Redesigning a Nanobody Against an Angiopoietin-1-like Protein, One Mutation at a Time

The target was an angiopoietin-1-like protein from Ostreidae, the oyster family; the sequence shown may be only one domain of it. The binder was a nanobody, a single antibody domain that contacts its target mainly through three loops, CDR1, CDR2 and CDR3. Residues are numbered sequentially along each chain as shown.

Target sequence: MDISEGGWTVIQNRFNGSLDFNRNWTDYKNGFGSPIGEYWIGNEVIYELTKNLSNFLHVTIMLTNVISLFQQYETLSIANELDNYILYLVGNSSGTLGDRMIKVPSGGKLNGMRFSTKDRDNDRHPGSCANKHLGGWWHNSCHDLYGSSSWIQPWYPKIGGGALIRETVMMVKRSYGKTTRSKSVSRNGRGNLLFWIFLQEL
Starting nanobody: QVQLVESGGGLVQPGRSLRLSCAASGYTLSSAIIAWYRQAPGKQRELVASIIDDDQTIYADSVKGRFTISRDNGKNTVYLQMNSLKPEDTAVYYCNVIVRDYWGQGTQVTVSS

Predicted starting complex, target first:
């Protein structure tokens, strides 16, 4: 994991499975967990961070054999709650993990998907992918080439052929562009956002 | 300088059609995610439709089956074809480049008997 000062905000952290990520819409909206442990930062915070400015998305996975893999996407944005936090990924990605979000076989493409939770099913499958995979995510039709489209979910997903995921971290960092004083971090969730940001950077 | 110019709005009767255009200058739309939003008086701005790379499209449930978003890269223009218009579609319609904070000035659509 590349941790750089003054840039990256961790939006999801998983390293031991102690936190239940099979949460409802309200919990994913507001965030859950602890900034010094496992957590999901909250879809409102992710929306505020990404709504008007380009942000890199960096995903890191550590396997049980201590191999670390990553994928970085050029631009992440999500829509507001009224639009079910639709996932937008603009541009390309690079890394050692491989693209699991933009150009993947059927059932695995996440770009353009609405967010779903166990109590709010917005996926393209007749049943609830969030209930099947026990977690909130931008589920499509639950299918992927390696058994689960939920490999990024913070709950014990697998990567091809039984390699076990031990840790997952998702981070965002503002790309270069025009910015104003705190608009990207100062909305109704600004207290939570500033709190998370300060704790992550310390 | 980037400009987005919406056009094609107007006053129409229920059940009729309009086609909105969003023409860009100073920016190439072919590789961008473009969205149409609308805002009725006293309401929050809401997504109507978006077009993602490779013609993947998203529609609000309230317009699905009636509206179609499309792109003409030769004219650097995105369109919103609005069929079977209802009074509830009355709003100012804006085009936007997702993640680049480029917005047009909006075009008024009024659906009224």
């Amino acid at each position: 994991m590349d941790i750089s000062e003054g840039g990256w905000t961790v939006i999801q952290n998983r390293f031991n499975g102690s936190l239940d990520f099979n949460r409802n819409w309200t919990d994913y909206k507001n965030g859950f967990g602890s900034p010094i442990g496992e957590y999901w930062i909250g879809n409102e915070v992710i929306y505020e961070l990404t709504k008007n400015l380009s942000n890199f998305l960096h995903v890191t996975i550590m396997l049980t054999n201590v191999i670390s893999l990553f994928q970085q996407y050029e631009t992440l944005s999500i829509a507001n709650e009224l639009d079910n936090y639709i996932l937008y990924l603009v541009g390309n990605s690079s890394g050692t993990l491989g693209d699991r979000m933009i150009k993947v076989p059927s059932g695995g493409k996440l770009n353009g998907m609405r967010f779903s939770t166990k109590d709010r099913d917005n996926d393209r499958h007749p049943g609830s992918c969030a209930n099947k995979h026990l977690g909130g995510w931008w589920h499509n039709s639950c299918h992927d080439l390696y058994g689960s489209s939920s490999w990024i979910q913070p709950w014990y997903p697998k990567i091809g052929g039984g390699a076990l995921i031990r840790e997952t971290v998702m981070m965002v960092k503002r790309s270069y562009g025009k910015t104003t004083r705190s608009k990207s971090v100062s909305r109704n969730g600004r207290g939570n956002l500033l709190f998370w940001i300060f704790l992550q950077e310390l | 300088q980037v400009q987005l110019v919406e056009s094609g709005g107007g006053l129409v009767q229920p059940g009729r059609s309009l086609r909105l255009s969003c023409a860009a200058s100073g920016y190439t739309l072919s590789s961008a995610i473009i969205a149409w939003y609308r805002q009725a008086p006293g309401k929050q701005r809401e997504l109507v439709a978006s077009i993602i790379d490779d013609d993947q499209t998203i529609y609000a449930d309230s317009v699905k089956g009636r509206f179609t978003i499309s792109r003409d890269n030769g004219k650097n223009t995105v369109y919103l074809q609005m069929n079977s218009l209802k009074p509830e579609d009355t709003a100012v319609y804006y085009c936007n480049v997702i993640v680049r904070d480029y917005w047009g000035q909006g075009t008024q659509v009024t659906v009224s008997s």

No laboratory measurements lie behind this account; the structures and binding effects are all computational predictions.

In the starting model, the centre of the site was the target's Tyr88, which lies on a strand. Binder residues Ile33 (CDR1), Ile52 and Ile58 (CDR2) and Ile98 (CDR3) all packed against it, and Ser50 (CDR2) hydrogen-bonded to it. On one side, CDR2 reached a target loop containing Lys109, Asn111, Gly112 and Arg114. On the other, Val99 and Asp101 of CDR3 met the target's Thr75, Ser77 and Asn52. Each design below changed one residue of the template, the best-ranked design up to that point.

1. The first design carried the mutation isoleucine 58 to tyrosine, in CDR2. It is predicted to weaken binding greatly, so the starting sequence remained the template. Ile58 had packed on the target's Ile86, Tyr88 and Gly112. With tyrosine, the model no longer gave a dependable placement of the binder. Perhaps the larger, more polar side chain suited this largely nonpolar contact poorly.

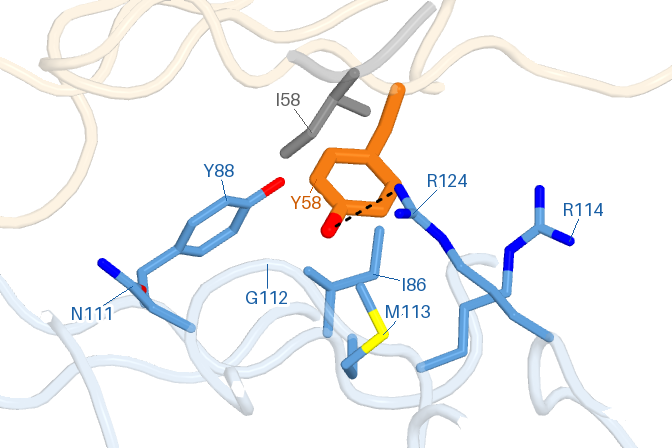
Isoleucine 58 to tyrosine near the target's Ile86, Tyr88 and Gly112, with the old side chain in gray, the new one in orange and the target in blue. Here and below, any dashes link polar atoms that lie close in one sampled model; the text follows the consensus of the predictions, so the two can differ.

2. Next came isoleucine 52 to phenylalanine, also in CDR2. This mutation is expected to enhance affinity, and it was carried forward. Ile52 had packed on the target's Tyr88 and Asn111; Phe52 kept both and added Gly112. Elsewhere, the binder's Asp61 formed a salt bridge with the target's Arg114. A flat aromatic ring probably suits a surface built around a tyrosine, though the new salt bridge may have contributed too.

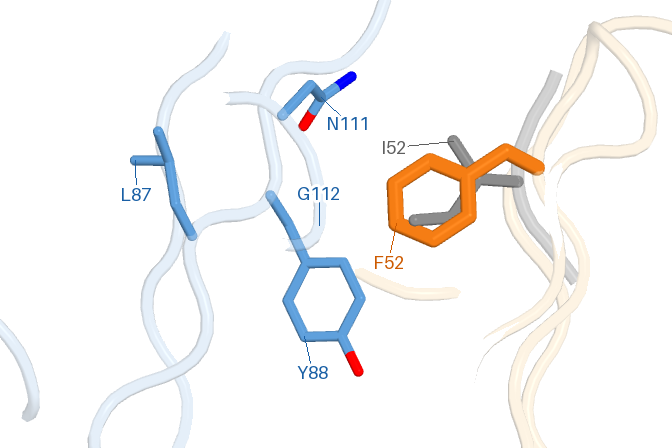
Isoleucine 52 to phenylalanine beside the target's Tyr88, Asn111 and Gly112.

3. In CDR3, valine 99 was changed to phenylalanine. The design ranked worse than the template, which stayed in place. Val99 now packed on the target's Ser54 and Thr75, whereas Phe99 spread over Thr75, Leu76, Ser77, Tyr88, Leu89 and Val90. More contacts did not mean a better prediction here; the ring may simply have been too bulky for the position.

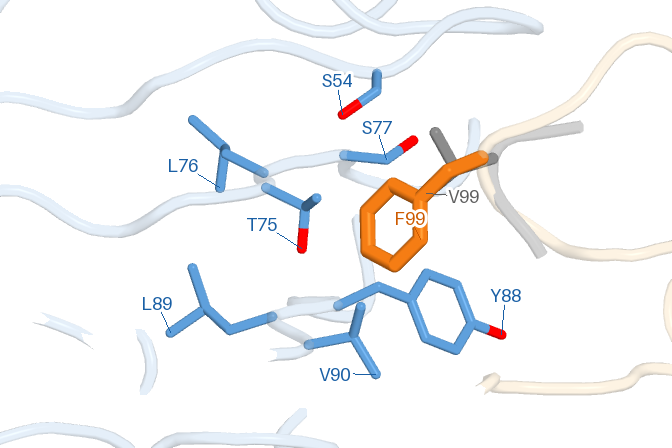
Valine 99 to phenylalanine, near the target's Ser54, Thr75, Ser77, Tyr88 and Val90.

4. The mutation phenylalanine 52 to tryptophan returned to CDR2. It is predicted to be very harmful, and Phe52 was kept. The template's ring had touched the target's Tyr88, Asn111 and Gly112, but the tryptophan version yielded no pose that could be trusted. Tryptophan is aromatic as well, so its greater size is the likelier problem.

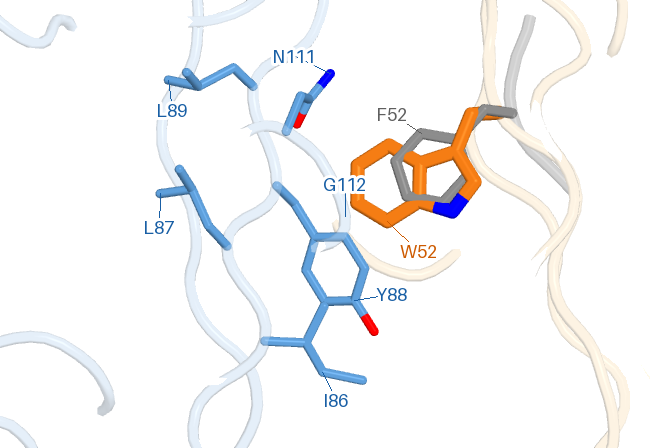
Phenylalanine 52 to tryptophan, near the target's Tyr88, Asn111 and Gly112.

5. Phenylalanine 52 was then changed to leucine. The modelled interaction got weaker, and the template again stood. Leu52 packed only on the target's Asn111, giving up Tyr88 and Gly112. Ile58 also lost its packing on Tyr88, and the salt bridge between the binder's Asp61 and the target's Arg114 disappeared. Leucine is nonpolar but lacks an aromatic ring, which may be why it could not stand in for phenylalanine.

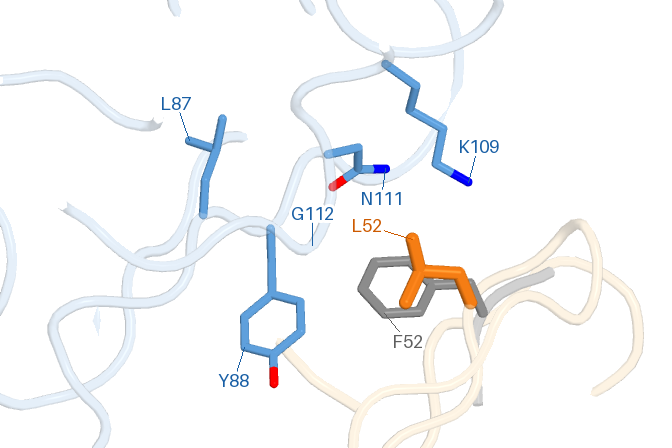
Phenylalanine 52 to leucine, near the target's Tyr88, Asn111 and Gly112.

6. Valine 99 was tested again, this time as threonine. This mutation is expected to reduce affinity, and it was not kept. Thr99 still packed on the target's Thr75, and its backbone hydrogen-bonded with the backbones of Leu53 and Ser54. The backbone of the binder's Asp101 also paired with that of Asn52. These gains do not explain the poorer ranking. Threonine is about as large as valine but more polar, which may have counted against it.

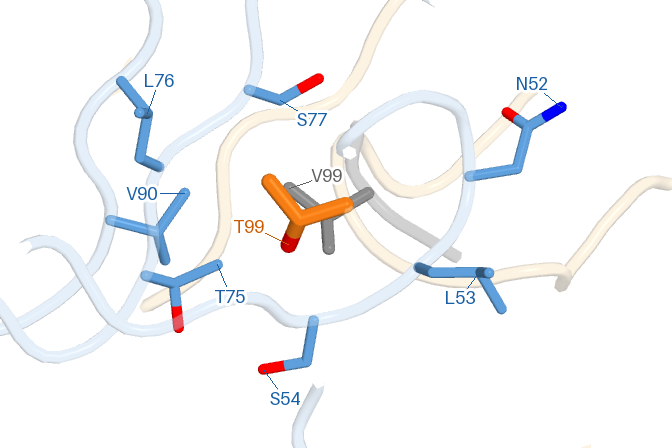
Valine 99 to threonine, near the target's Leu53, Ser54 and Thr75.

7. In CDR2, glutamine 56 became aspartate. The change is predicted to strengthen binding, and it joined the template. Gln56 had packed on and hydrogen-bonded to the target's Lys109, and its side chain had also hydrogen-bonded to the backbone of Asn111. Asp56 replaced these with a salt bridge to Lys109. A negative charge facing a positive lysine is a plausible reason for the gain, even with the Asn111 bond lost.

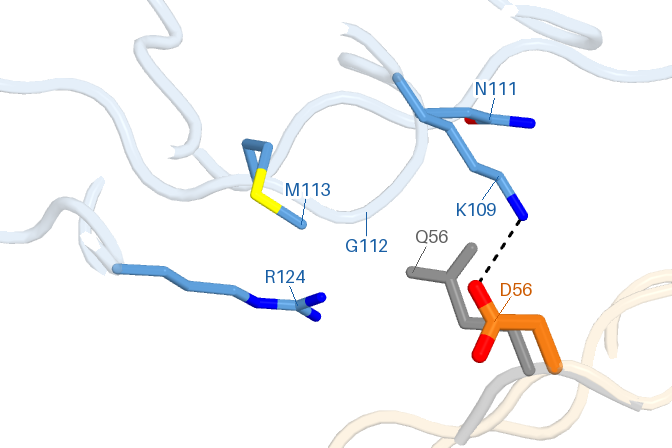
Glutamine 56 to aspartate, near the target's Lys109 and Asn111.

8. Valine 99 was next shortened to alanine. The design ranked better and became the template. Val99's packing on the target's Ser54 and Thr75 gave way to a backbone-to-backbone hydrogen bond between Ala99 and Ser54. The binder's Ser50 now packed on Tyr88, while Tyr59 lost its backbone hydrogen bond to Arg114. A smaller side chain may let the loop sit closer to the target's backbone.

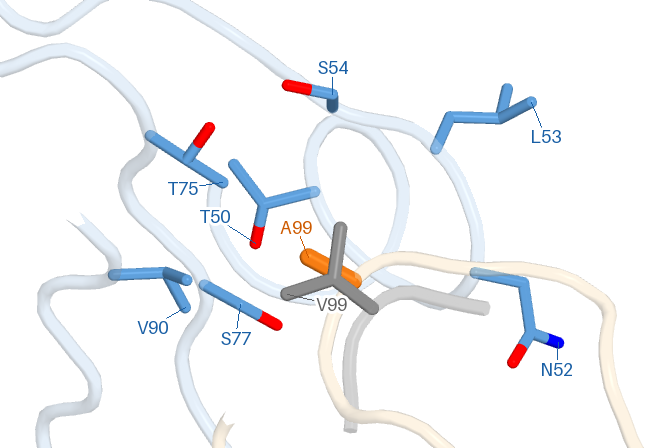
Valine 99 to alanine, near the target's Ser54 and Thr75.

9. The neighbouring CDR3 residue, isoleucine 98, was changed to phenylalanine. Binding is predicted to be much weaker, so Ile98 stayed. It had packed on the target's Tyr88; with phenylalanine, the model could not place the binder with confidence. The aromatic ring that helped at position 52 did not help here, perhaps because there was less room for it.

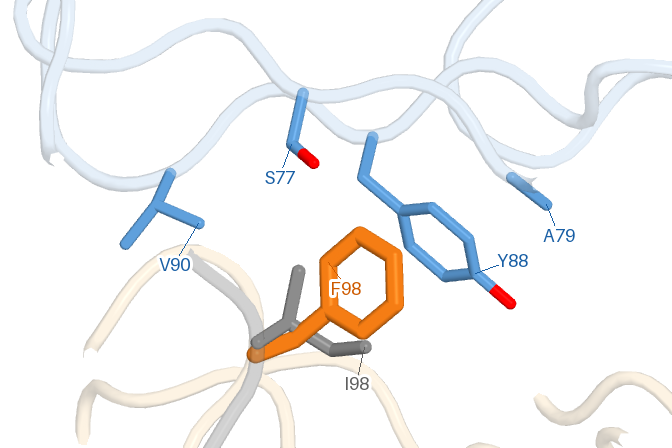
Isoleucine 98 to phenylalanine, near the target's Ser77, Tyr88 and Val90.

10. Aspartate 101, in CDR3, was replaced by glycine. This mutation is predicted to be helpful, and it was carried forward. Asp101 had packed on the target's Asn52 and shared a backbone-to-backbone hydrogen bond with it. Gly101 has no side chain to pack, yet it kept that bond. The aspartate side chain was apparently dispensable, and the backbone may have been the useful part.

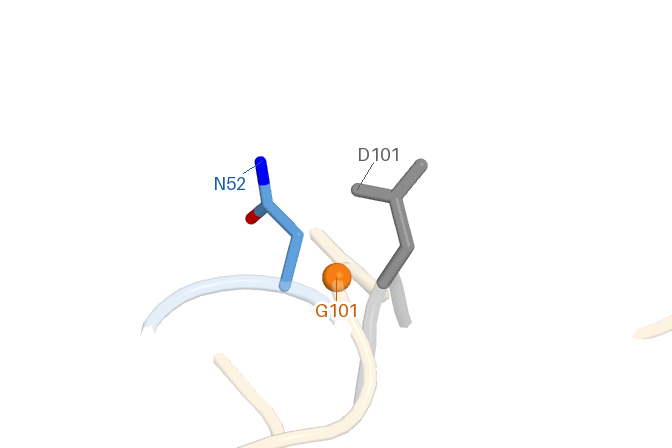
Aspartate 101 to glycine, near the target's Asn52.

11. In CDR1, serine 31 was changed to tyrosine. The design ranked about level with the template, which was left unchanged. Both serine and tyrosine made only marginal contact with the target's Val90. The residue seems to lie at the edge of the interface, where even a large aromatic side chain found little to hold.

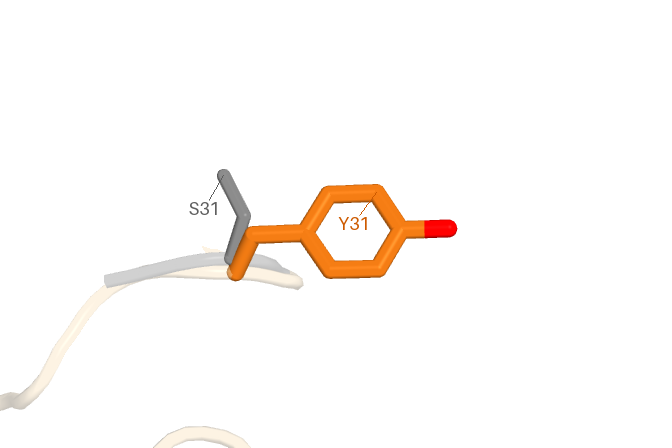
Serine 31 to tyrosine, with no target residue close enough to be drawn.

12. Isoleucine 98 was tried as methionine. The modelled interaction became weaker, and isoleucine was retained. Met98 still packed on the target's Tyr88, and the backbone of Ala99 gained a further hydrogen bond to Ser54, so the contacts do not account for the drop. Methionine's greater flexibility may carry a cost.

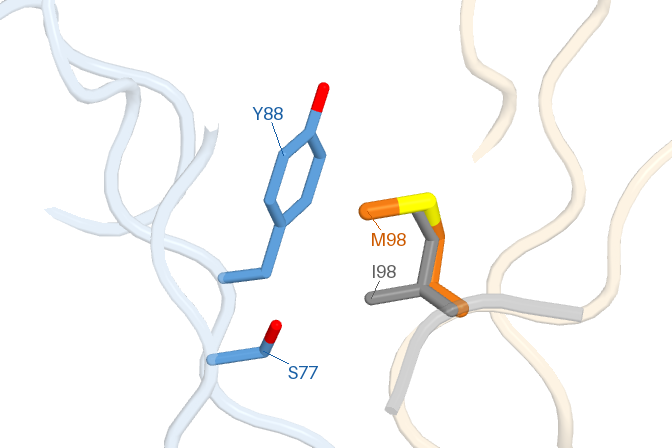
Isoleucine 98 to methionine, near the target's Ser77 and Tyr88.

13. Alanine 99 was enlarged to leucine. This is expected to reduce affinity severely, and alanine was kept. Leu99 packed on the target's Thr75, Ser77 and Val90, but the backbone bond to Ser54 was lost, as were Gly101's bond with Asn52 and Ser50's packing on Tyr88. Tyr59 regained its backbone bond to Arg114, without rescuing the design. As with phenylalanine, bulk here appears costly.

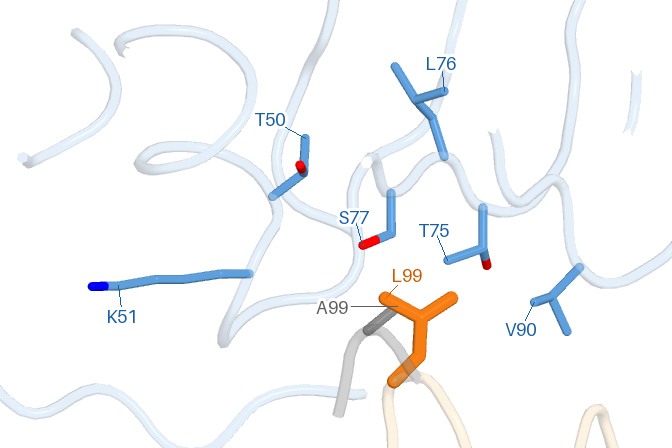
Alanine 99 to leucine, near the target's Thr75, Ser77 and Val90.

14. Glycine 101 was replaced by tryptophan. The mutation is predicted to be harmful, and the template held. Trp101 packed on the target's Lys51, Asn52, Leu53 and Ser54, and its side chain hydrogen-bonded to the backbone of Lys51. But the whole pose shifted, and the backbone bonds of residues 101 and 99 to Asn52 and Ser54 were lost, although Tyr59 regained its bond to Arg114. So large a side chain probably pushed the loop out of place.

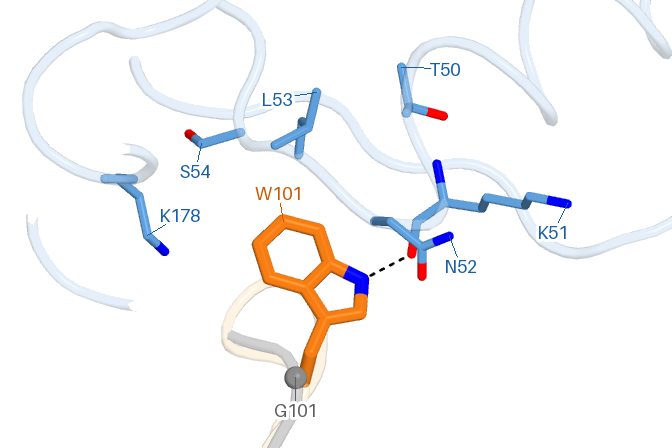
Glycine 101 to tryptophan, near the target's Lys51, Asn52, Leu53 and Ser54, with the old binder laid onto the new pose.

15. In CDR1, isoleucine 33 was shortened to valine. The change looks neutral in the predictions, and isoleucine stayed. Both side chains packed on the target's Tyr88 and Val90. They are similar in shape and equally nonpolar, which fits the unchanged ranking.

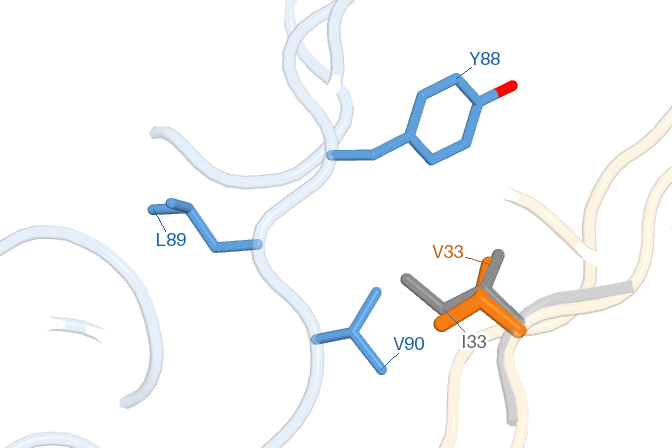
Isoleucine 33 to valine, near the target's Tyr88 and Val90.

16. Serine 50, in CDR2, was changed to arginine. Binding is predicted to be greatly weakened, and serine was retained. Ser50 had both packed on and hydrogen-bonded to the target's Tyr88; the arginine design produced no reliable pose. A long, charged side chain was probably too much for a spot that held a small one.

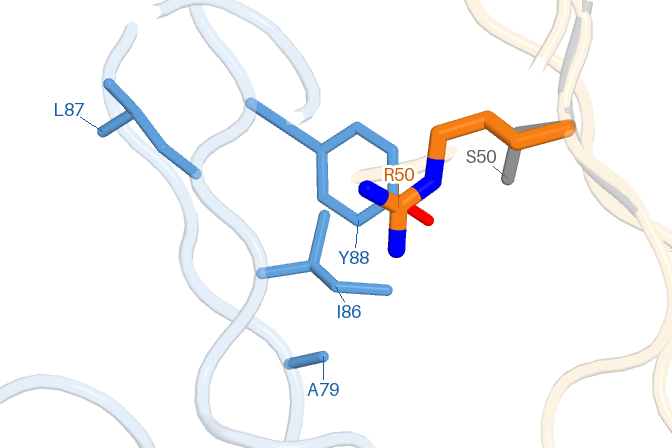
Serine 50 to arginine, near the target's Ile86 and Tyr88, with the variant laid onto the earlier design's pose.

17. Glycine 101 was then changed to tyrosine. The design ranked worse, and glycine remained. Tyr101 packed on the target's Asn52 and Leu53, but the backbone bonds to Asn52 and, from Ala99, to Ser54 both vanished, while Tyr59's bond to Arg114 returned. As with tryptophan, side-chain packing did not make up for the change.

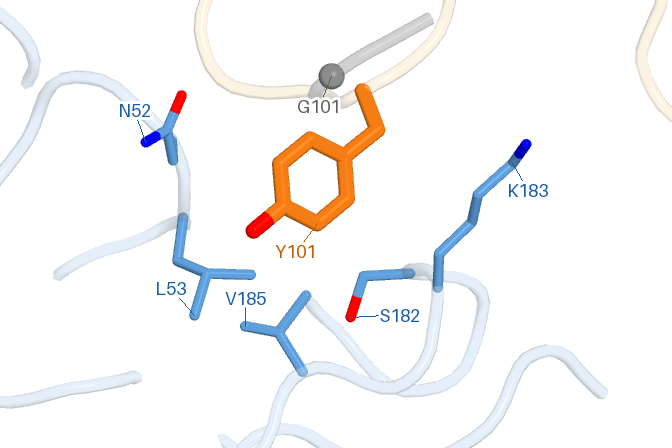
Glycine 101 to tyrosine, near the target's Asn52 and Leu53, with the old binder laid onto the new pose.

18. Tyrosine 102, at the end of CDR3, was changed to glutamate. It is expected to reduce affinity, so tyrosine was kept. Neither residue held a steady contact with the target, so the contacts offer no explanation.

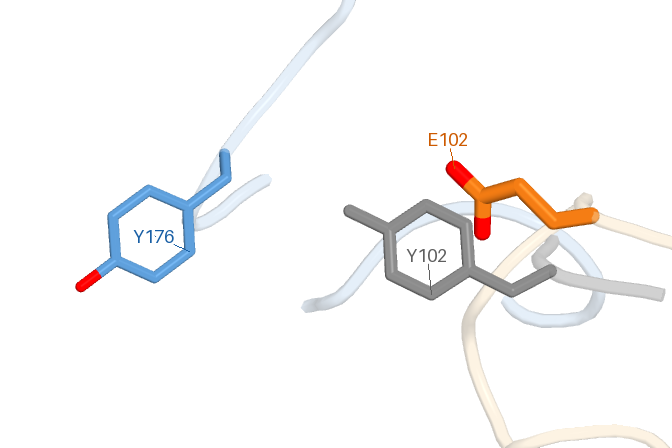
Tyrosine 102 to glutamate, with the target's Tyr176 nearby.

The best design was therefore the template after design 10. It carried four mutations: isoleucine 52 to phenylalanine, glutamine 56 to aspartate, valine 99 to alanine and aspartate 101 to glycine. Its predicted binding was much stronger than that of the starting nanobody.

Final nanobody: QVQLVESGGGLVQPGRSLRLSCAASGYTLSSAIIAWYRQAPGKQRELVASIFDDDDTIYADSVKGRFTISRDNGKNTVYLQMNSLKPEDTAVYYCNVIARGYWGQGTQVTVSS

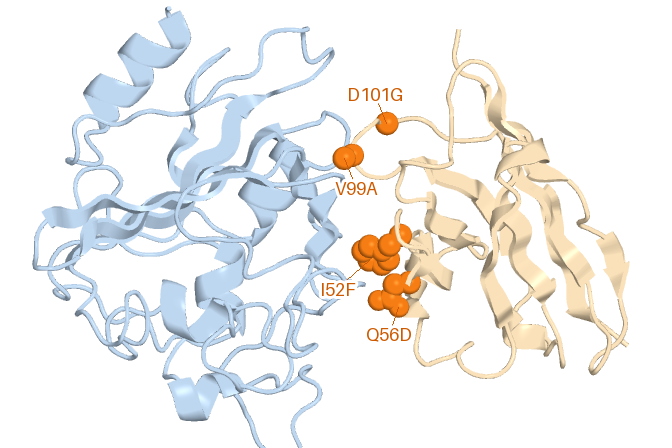
The complete final complex, with the target in pale blue, the binder in pale orange and the mutated side chains as orange spheres.

What did this target want from a binder? The predictions favor a nonpolar cluster around the target's Tyr88. Position 52 ranked best with phenylalanine, ahead of isoleucine, leucine and tryptophan. Position 98 favored isoleucine over methionine and phenylalanine, and position 58 favored isoleucine over tyrosine. Position 33 accepted isoleucine or valine equally. Position 50, beside the same tyrosine, held a small serine and did not tolerate arginine.

Near the target's Lys109, the predictions favor negative charge: aspartate beat glutamine at position 56, and Asp54 also formed a salt bridge there in the final model. Asp61 paired with Arg114, but it was never mutated, so its own worth is untested.

Where CDR3 met the target's Asn52 and Ser54, small residues ranked best: alanine at 99 and glycine at 101, both bonding through their backbones. Larger side chains at either position often gained packing yet ranked worse, so a longer list of contacts was a poor guide. The main things to avoid are bulk in this stretch of CDR3 and oversized side chains against Tyr88.